Engineer: A tyrosine on one strand of the target sits among several side chains of our nanobody. The target is the pneumococcal-type histidine triad protein from Streptococcus, and numbering runs sequentially along each chain, with no antibody scheme.

The target sequence: MAEIDQEEGISAEQIVVNITEDGYVTSHGDHYHFYNGKVPFDALISQELIWTDATYQLDKADIVNEVEDGYIIKRQDAYYLYLREGSQKVRIRQ

The starting nanobody: DVQLQESGGGLVQAGGSLRLSCAASGSSVRFNIQGWWRQAPGKEREFVARIFRTGSTYLADSVKGRFTISIDSAENTLALQMNRLKPEDTAVYYCFAMGSKMYWGQGTQVTVSS

Analyst: That tyrosine is target Y32, met by binder W37, F47, R50, F96 and M98. All structures and outcomes here are computed, with no experimental confirmation.

Engineer: Evaluate the effect on affinity of M98→I with M102→P, in the binder's CDR3.

Analyst: Predicted affinity falls sharply, so the starting design remains the current lead. Binder M98 lies against target N18, V25, Y32 and F34, and binder M102 also meets that phenylalanine. The variant cannot be placed reliably. Branched isoleucine may fit poorly, or proline may distort the loop.

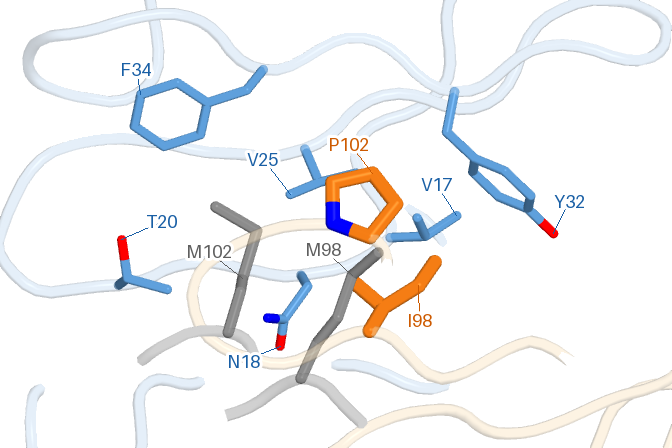
M98→I and M102→P near target N18, V25, Y32 and F34, with old side chains gray, new ones orange and target residues blue. Here and below, any dashes link polar atoms that lie close in one sampled model; the text follows the consensus of the predictions, so the two can differ.

Engineer: Is R50→D, in CDR2, predicted to strengthen or weaken binding?

Analyst: Predicted to strengthen it, and this becomes the current lead. Arginine hydrogen-bonds to target S27 and Y32 and leans on the ring; aspartate keeps only the bond to Y32. Binder Y58 also gains contact with target G29, while binder R53 loses its bond to target Y80. A short acid may fit more comfortably, though the contacts alone don't explain the gain.

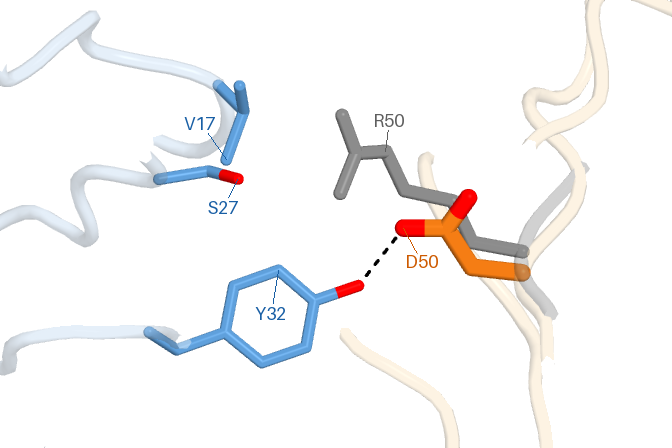
R50→D beside target V17, S27 and Y32.

Engineer: Tighter or looser after S56→N, in CDR2?

Analyst: Neither, by prediction, so serine stays. Both side chains hydrogen-bond to E48 in a target helix, and asparagine's extra contact there brings no evident benefit.

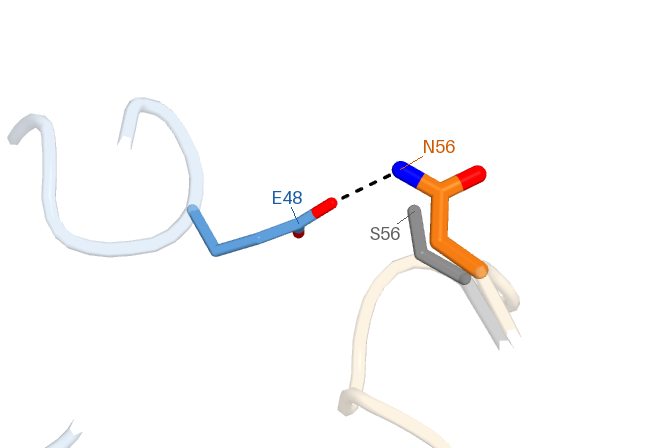
S56→N beside target E48.

Engineer: Tell me whether S56→E with CDR3's S100→Y gains or loses affinity.

Analyst: It loses a great deal of predicted affinity. In the current lead, S56 bonds to target E48, and binder S100 rests against target D77 and Y79. The variant has no dependable pose. Glutamate might repel target E48, or tyrosine might crowd its surroundings.

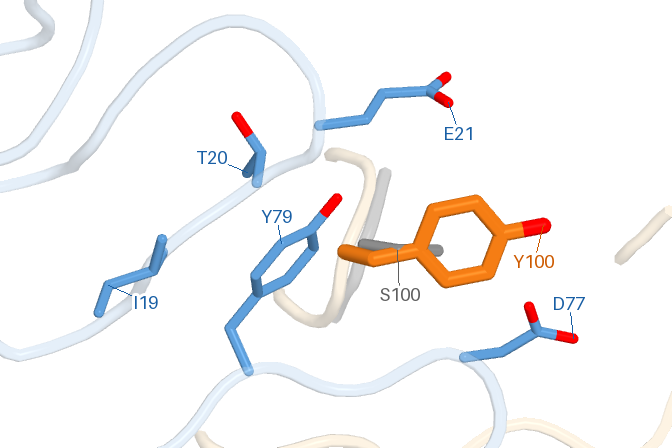
S100→Y near target E21, D77 and Y79.

Engineer: How does R30→Y, in CDR1, affect affinity?

Analyst: No discernible effect is predicted, and arginine stays. Its hydrogen bond to target Y80 gives way to ring packing against target A78 and Y80, apparently an even trade.

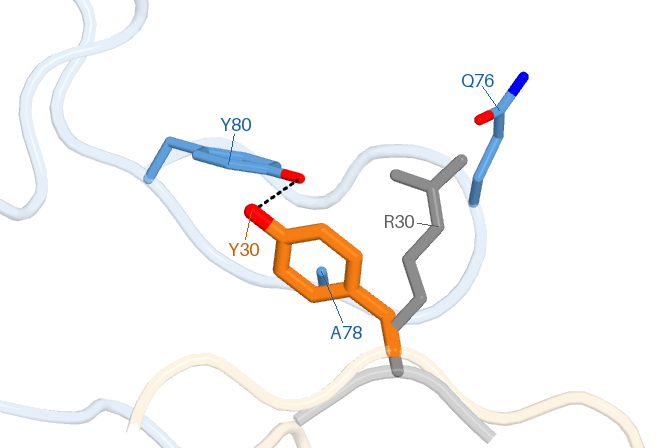
R30→Y near target Q76, A78 and Y80.

Engineer: Should S100→T strengthen or weaken binding?

Analyst: Neither; predicted binding holds, and serine stays. Serine touches target D77 and Y79. Threonine keeps the latter contact and makes a backbone-to-backbone hydrogen bond with target E21, so its extra methyl seems tolerated.

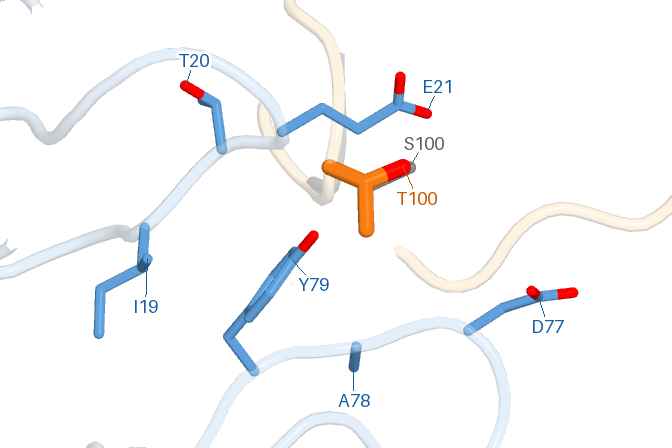
S100→T near target E21, D77 and Y79.

Engineer: Tighter or looser with R30→E?

Analyst: Neither, really, as modelled, so it isn't kept. The bond to target Y80 goes, and glutamate only grazes target Q76, D77, A78 and Y80. Binder R53 picks up contact with target Y80, while binder M98 slips off target F34. The arginine's bond looks dispensable.

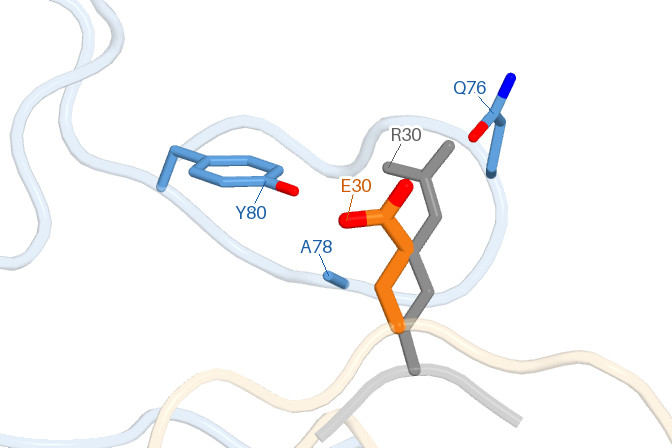
R30→E near target Q76, A78 and Y80.

Engineer: Does N32→L in CDR1 with Y58→N in CDR2 gain or lose affinity?

Analyst: It gains predicted affinity, and both edits join the current lead. Binder position 32 trades a hydrogen bond to the backbone of target V17 for packing against target A78 and Y80. Binder position 58 gives up target G29 and D30 and finds no lasting partner. Leucine covering a nonpolar patch is a plausible cause, but this trial doesn't isolate it.

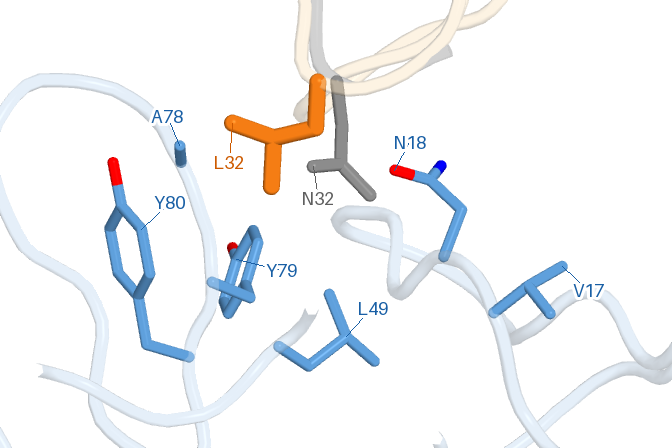
N32→L near target V17, A78 and Y80.

Engineer: Evaluate V29→Y, in CDR1, together with S100→F.

Analyst: Computed affinity drops steeply, and no trustworthy pose emerges. Binder V29 only brushes target D77, whereas binder S100 hydrogen-bonds to target E21 and D77 and touches Y79. An aromatic ring at position 100 is again suspect, though both times it comes with another edit.

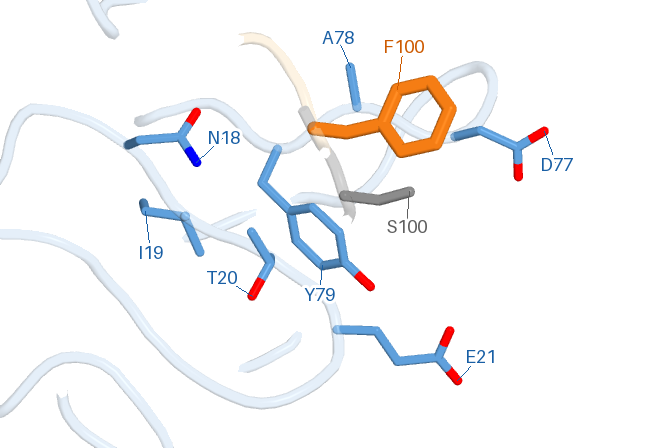
S100→F near target E21, D77 and Y79.

Engineer: Is D50→E with CDR3's G99→I predicted to strengthen or weaken binding?

Analyst: Predicted to weaken it greatly. Binder D50 bonds to target Y32, and the backbone of binder G99 to target N18; the variant's placement is too uncertain to compare. Glutamate may be too long, or the loop may need glycine's smallness and flexibility.

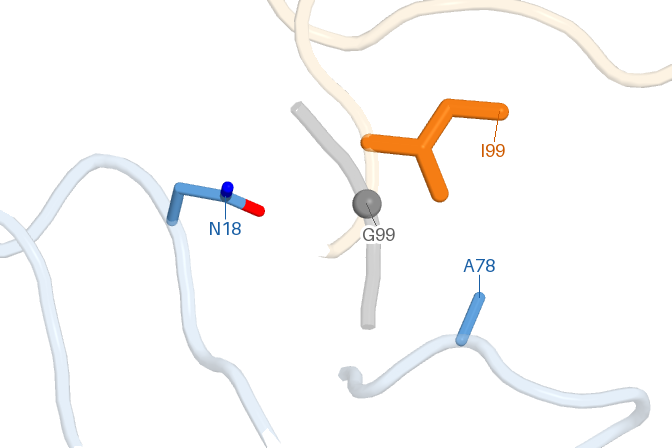
G99→I near target N18 and A78.

Engineer: Tighter or looser after L32→F with D50→E?

Analyst: Far looser, by prediction, with no settled pose. Phenylalanine may overfill leucine's place against target A78 and Y80, or glutamate may upset the bond to target Y32. D50→E appears in both of these losses, but never alone.

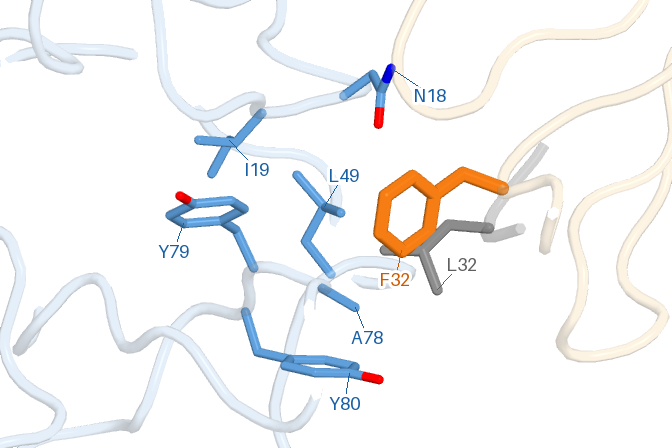
L32→F near target L49, A78 and Y80.

Engineer: Tell me whether R30→I with CDR2's T54→R gains or loses affinity.

Analyst: It gains modelled affinity, and both edits enter the current lead. Binder position 30 drops its bond to target Q76, still touches A78, and meets target D77 through packing and a backbone hydrogen bond. Binder T54 bonds to target E48, whereas arginine reaches the backbone of target E48 and I50. Its positive charge may suit that acidic spot, but either edit could supply the gain.

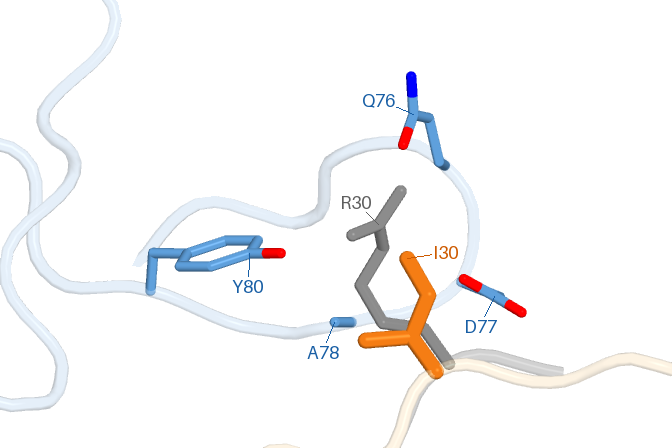
R30→I near target Q76, D77 and A78.

Engineer: What is the effect of reverting with L32→N and D50→R?

Analyst: Predicted affinity decreases greatly. Asparagine bonds to target N18 in place of leucine's packing against target A78 and Y80. Arginine regains its bond to target S27 and its contact with the Y32 ring. Either reversion could be responsible.

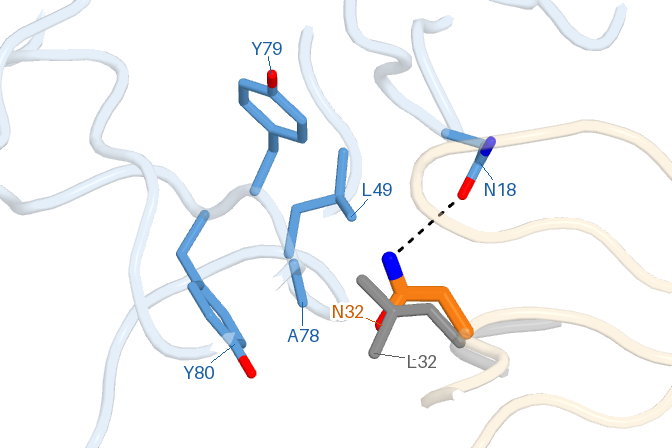
L32→N near target N18, A78 and Y80.

Engineer: Does D50→R alone strengthen or weaken binding?

Analyst: It is predicted to weaken it greatly, so aspartate stays. Arginine again adds those contacts with target S27 and Y32, while binder R54 loses its bond to the backbone of target I50. This edit suffices for a large loss despite touching more, perhaps because its bulk or charge unsettles CDR2.

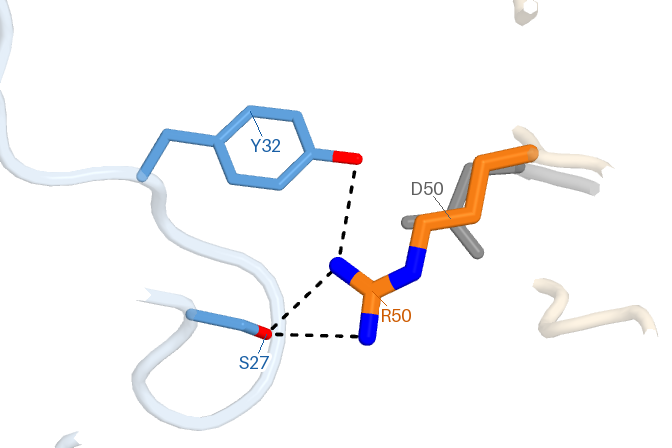
D50→R beside target S27 and Y32.

Engineer: Tighter or looser after M102→I?

Analyst: Tighter, as computed, and it joins the current lead. Isoleucine keeps methionine's contact with target F34 and adds target T20. Its branched, less flexible shape probably fits these strand residues better.

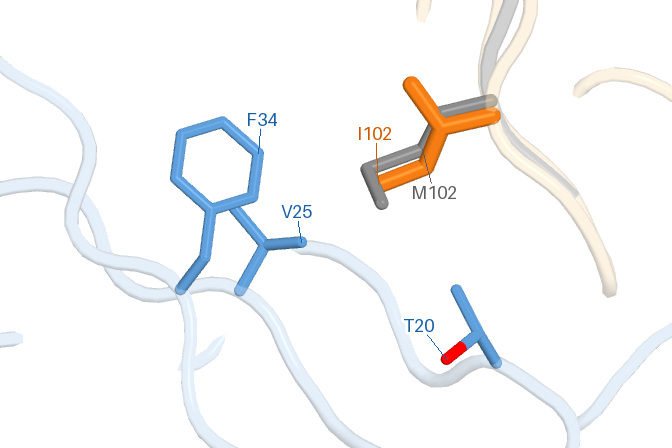
M102→I near target T20, V25 and F34.

Engineer: Does I30→R with S100→L gain or lose affinity?

Analyst: Neither; expected affinity is about unchanged, and the current lead stands. Arginine swaps contact with target A78 for a bond to the backbone of target Q76. Leucine keeps serine's contacts and adds packing against target E21, K74 and A78, but binder M98 loses target F34. These changes may offset each other.

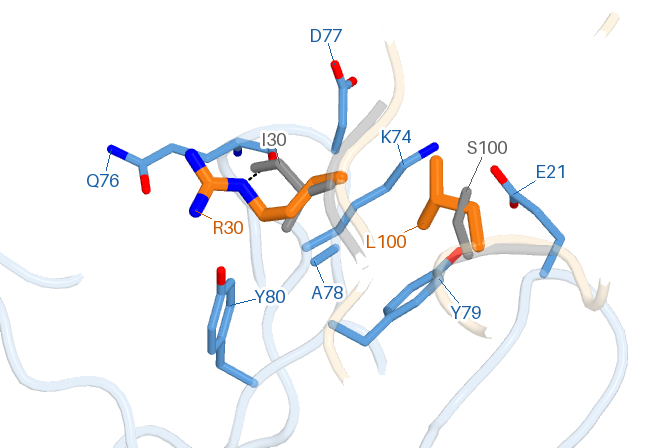
S100→L and I30→R near target E21, K74, Q76, D77, A78 and Y79.

Engineer: Evaluate I30→R by itself.

Analyst: No discernible effect on predicted affinity, so isoleucine stays. Both residues touch target A78, and arginine's hydrogen bonds to target Q76 add no evident advantage. This suggests T54→R supplies the gain in its earlier pairing with R30→I.

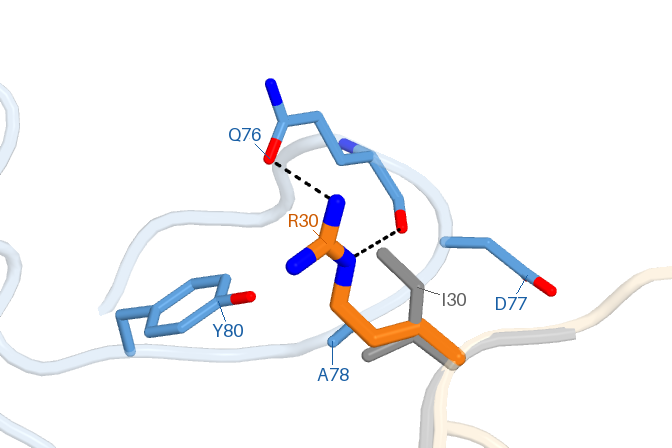
I30→R near target Q76, D77 and A78.

Engineer: Which design comes out best overall?

Analyst: The one carrying R30→I, N32→L, R50→D, T54→R, Y58→N and M102→I. Its interface is confidently modelled, and its predicted binding is far better than the starting design's.

Its sequence: DVQLQESGGGLVQAGGSLRLSCAASGSSVIFLIQGWWRQAPGKEREFVADIFRRGSTNLADSVKGRFTISIDSAENTLALQMNRLKPEDTAVYYCFAMGSKIYWGQGTQVTVSS

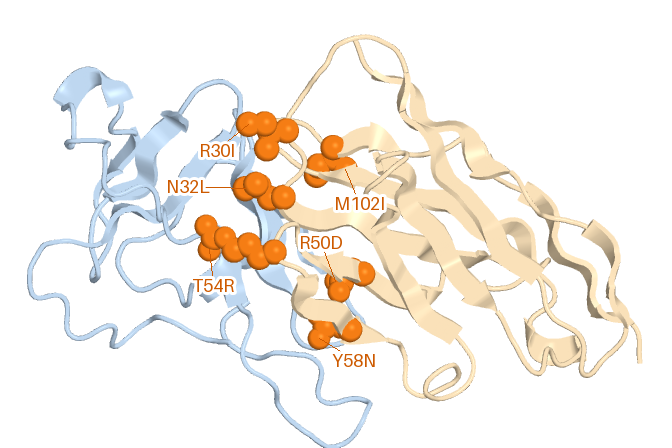
The whole final complex, with the target pale blue, the binder pale orange and side chains that differ from the start as orange spheres.

Engineer: What does this target want from a binder?

Analyst: The predictions favor an aromatic and nonpolar surround for target Y32, from binder W37, F47, F96 and M98, with a short aspartate at binder position 50 hydrogen-bonding to it. They favor binder I102 against target T20 and F34. Less directly, they support binder L32 over target A78 and Y80, and binder R54 reaching the backbone around target E48. Binder S56 also bonds to that glutamate, while the backbones of binder G99 and S100 hold target N18 and E21.

Binder position 30 accepts varied chemistry, and position 100 tolerates serine, threonine or leucine. The clearest thing to avoid is arginine at binder position 50. Glutamate at 50 or 56, aromatics at 29, 32 or 100, isoleucine at 98 or 99, and proline at 102 all accompany large predicted losses, but only in paired edits, so the blame for each remains uncertain.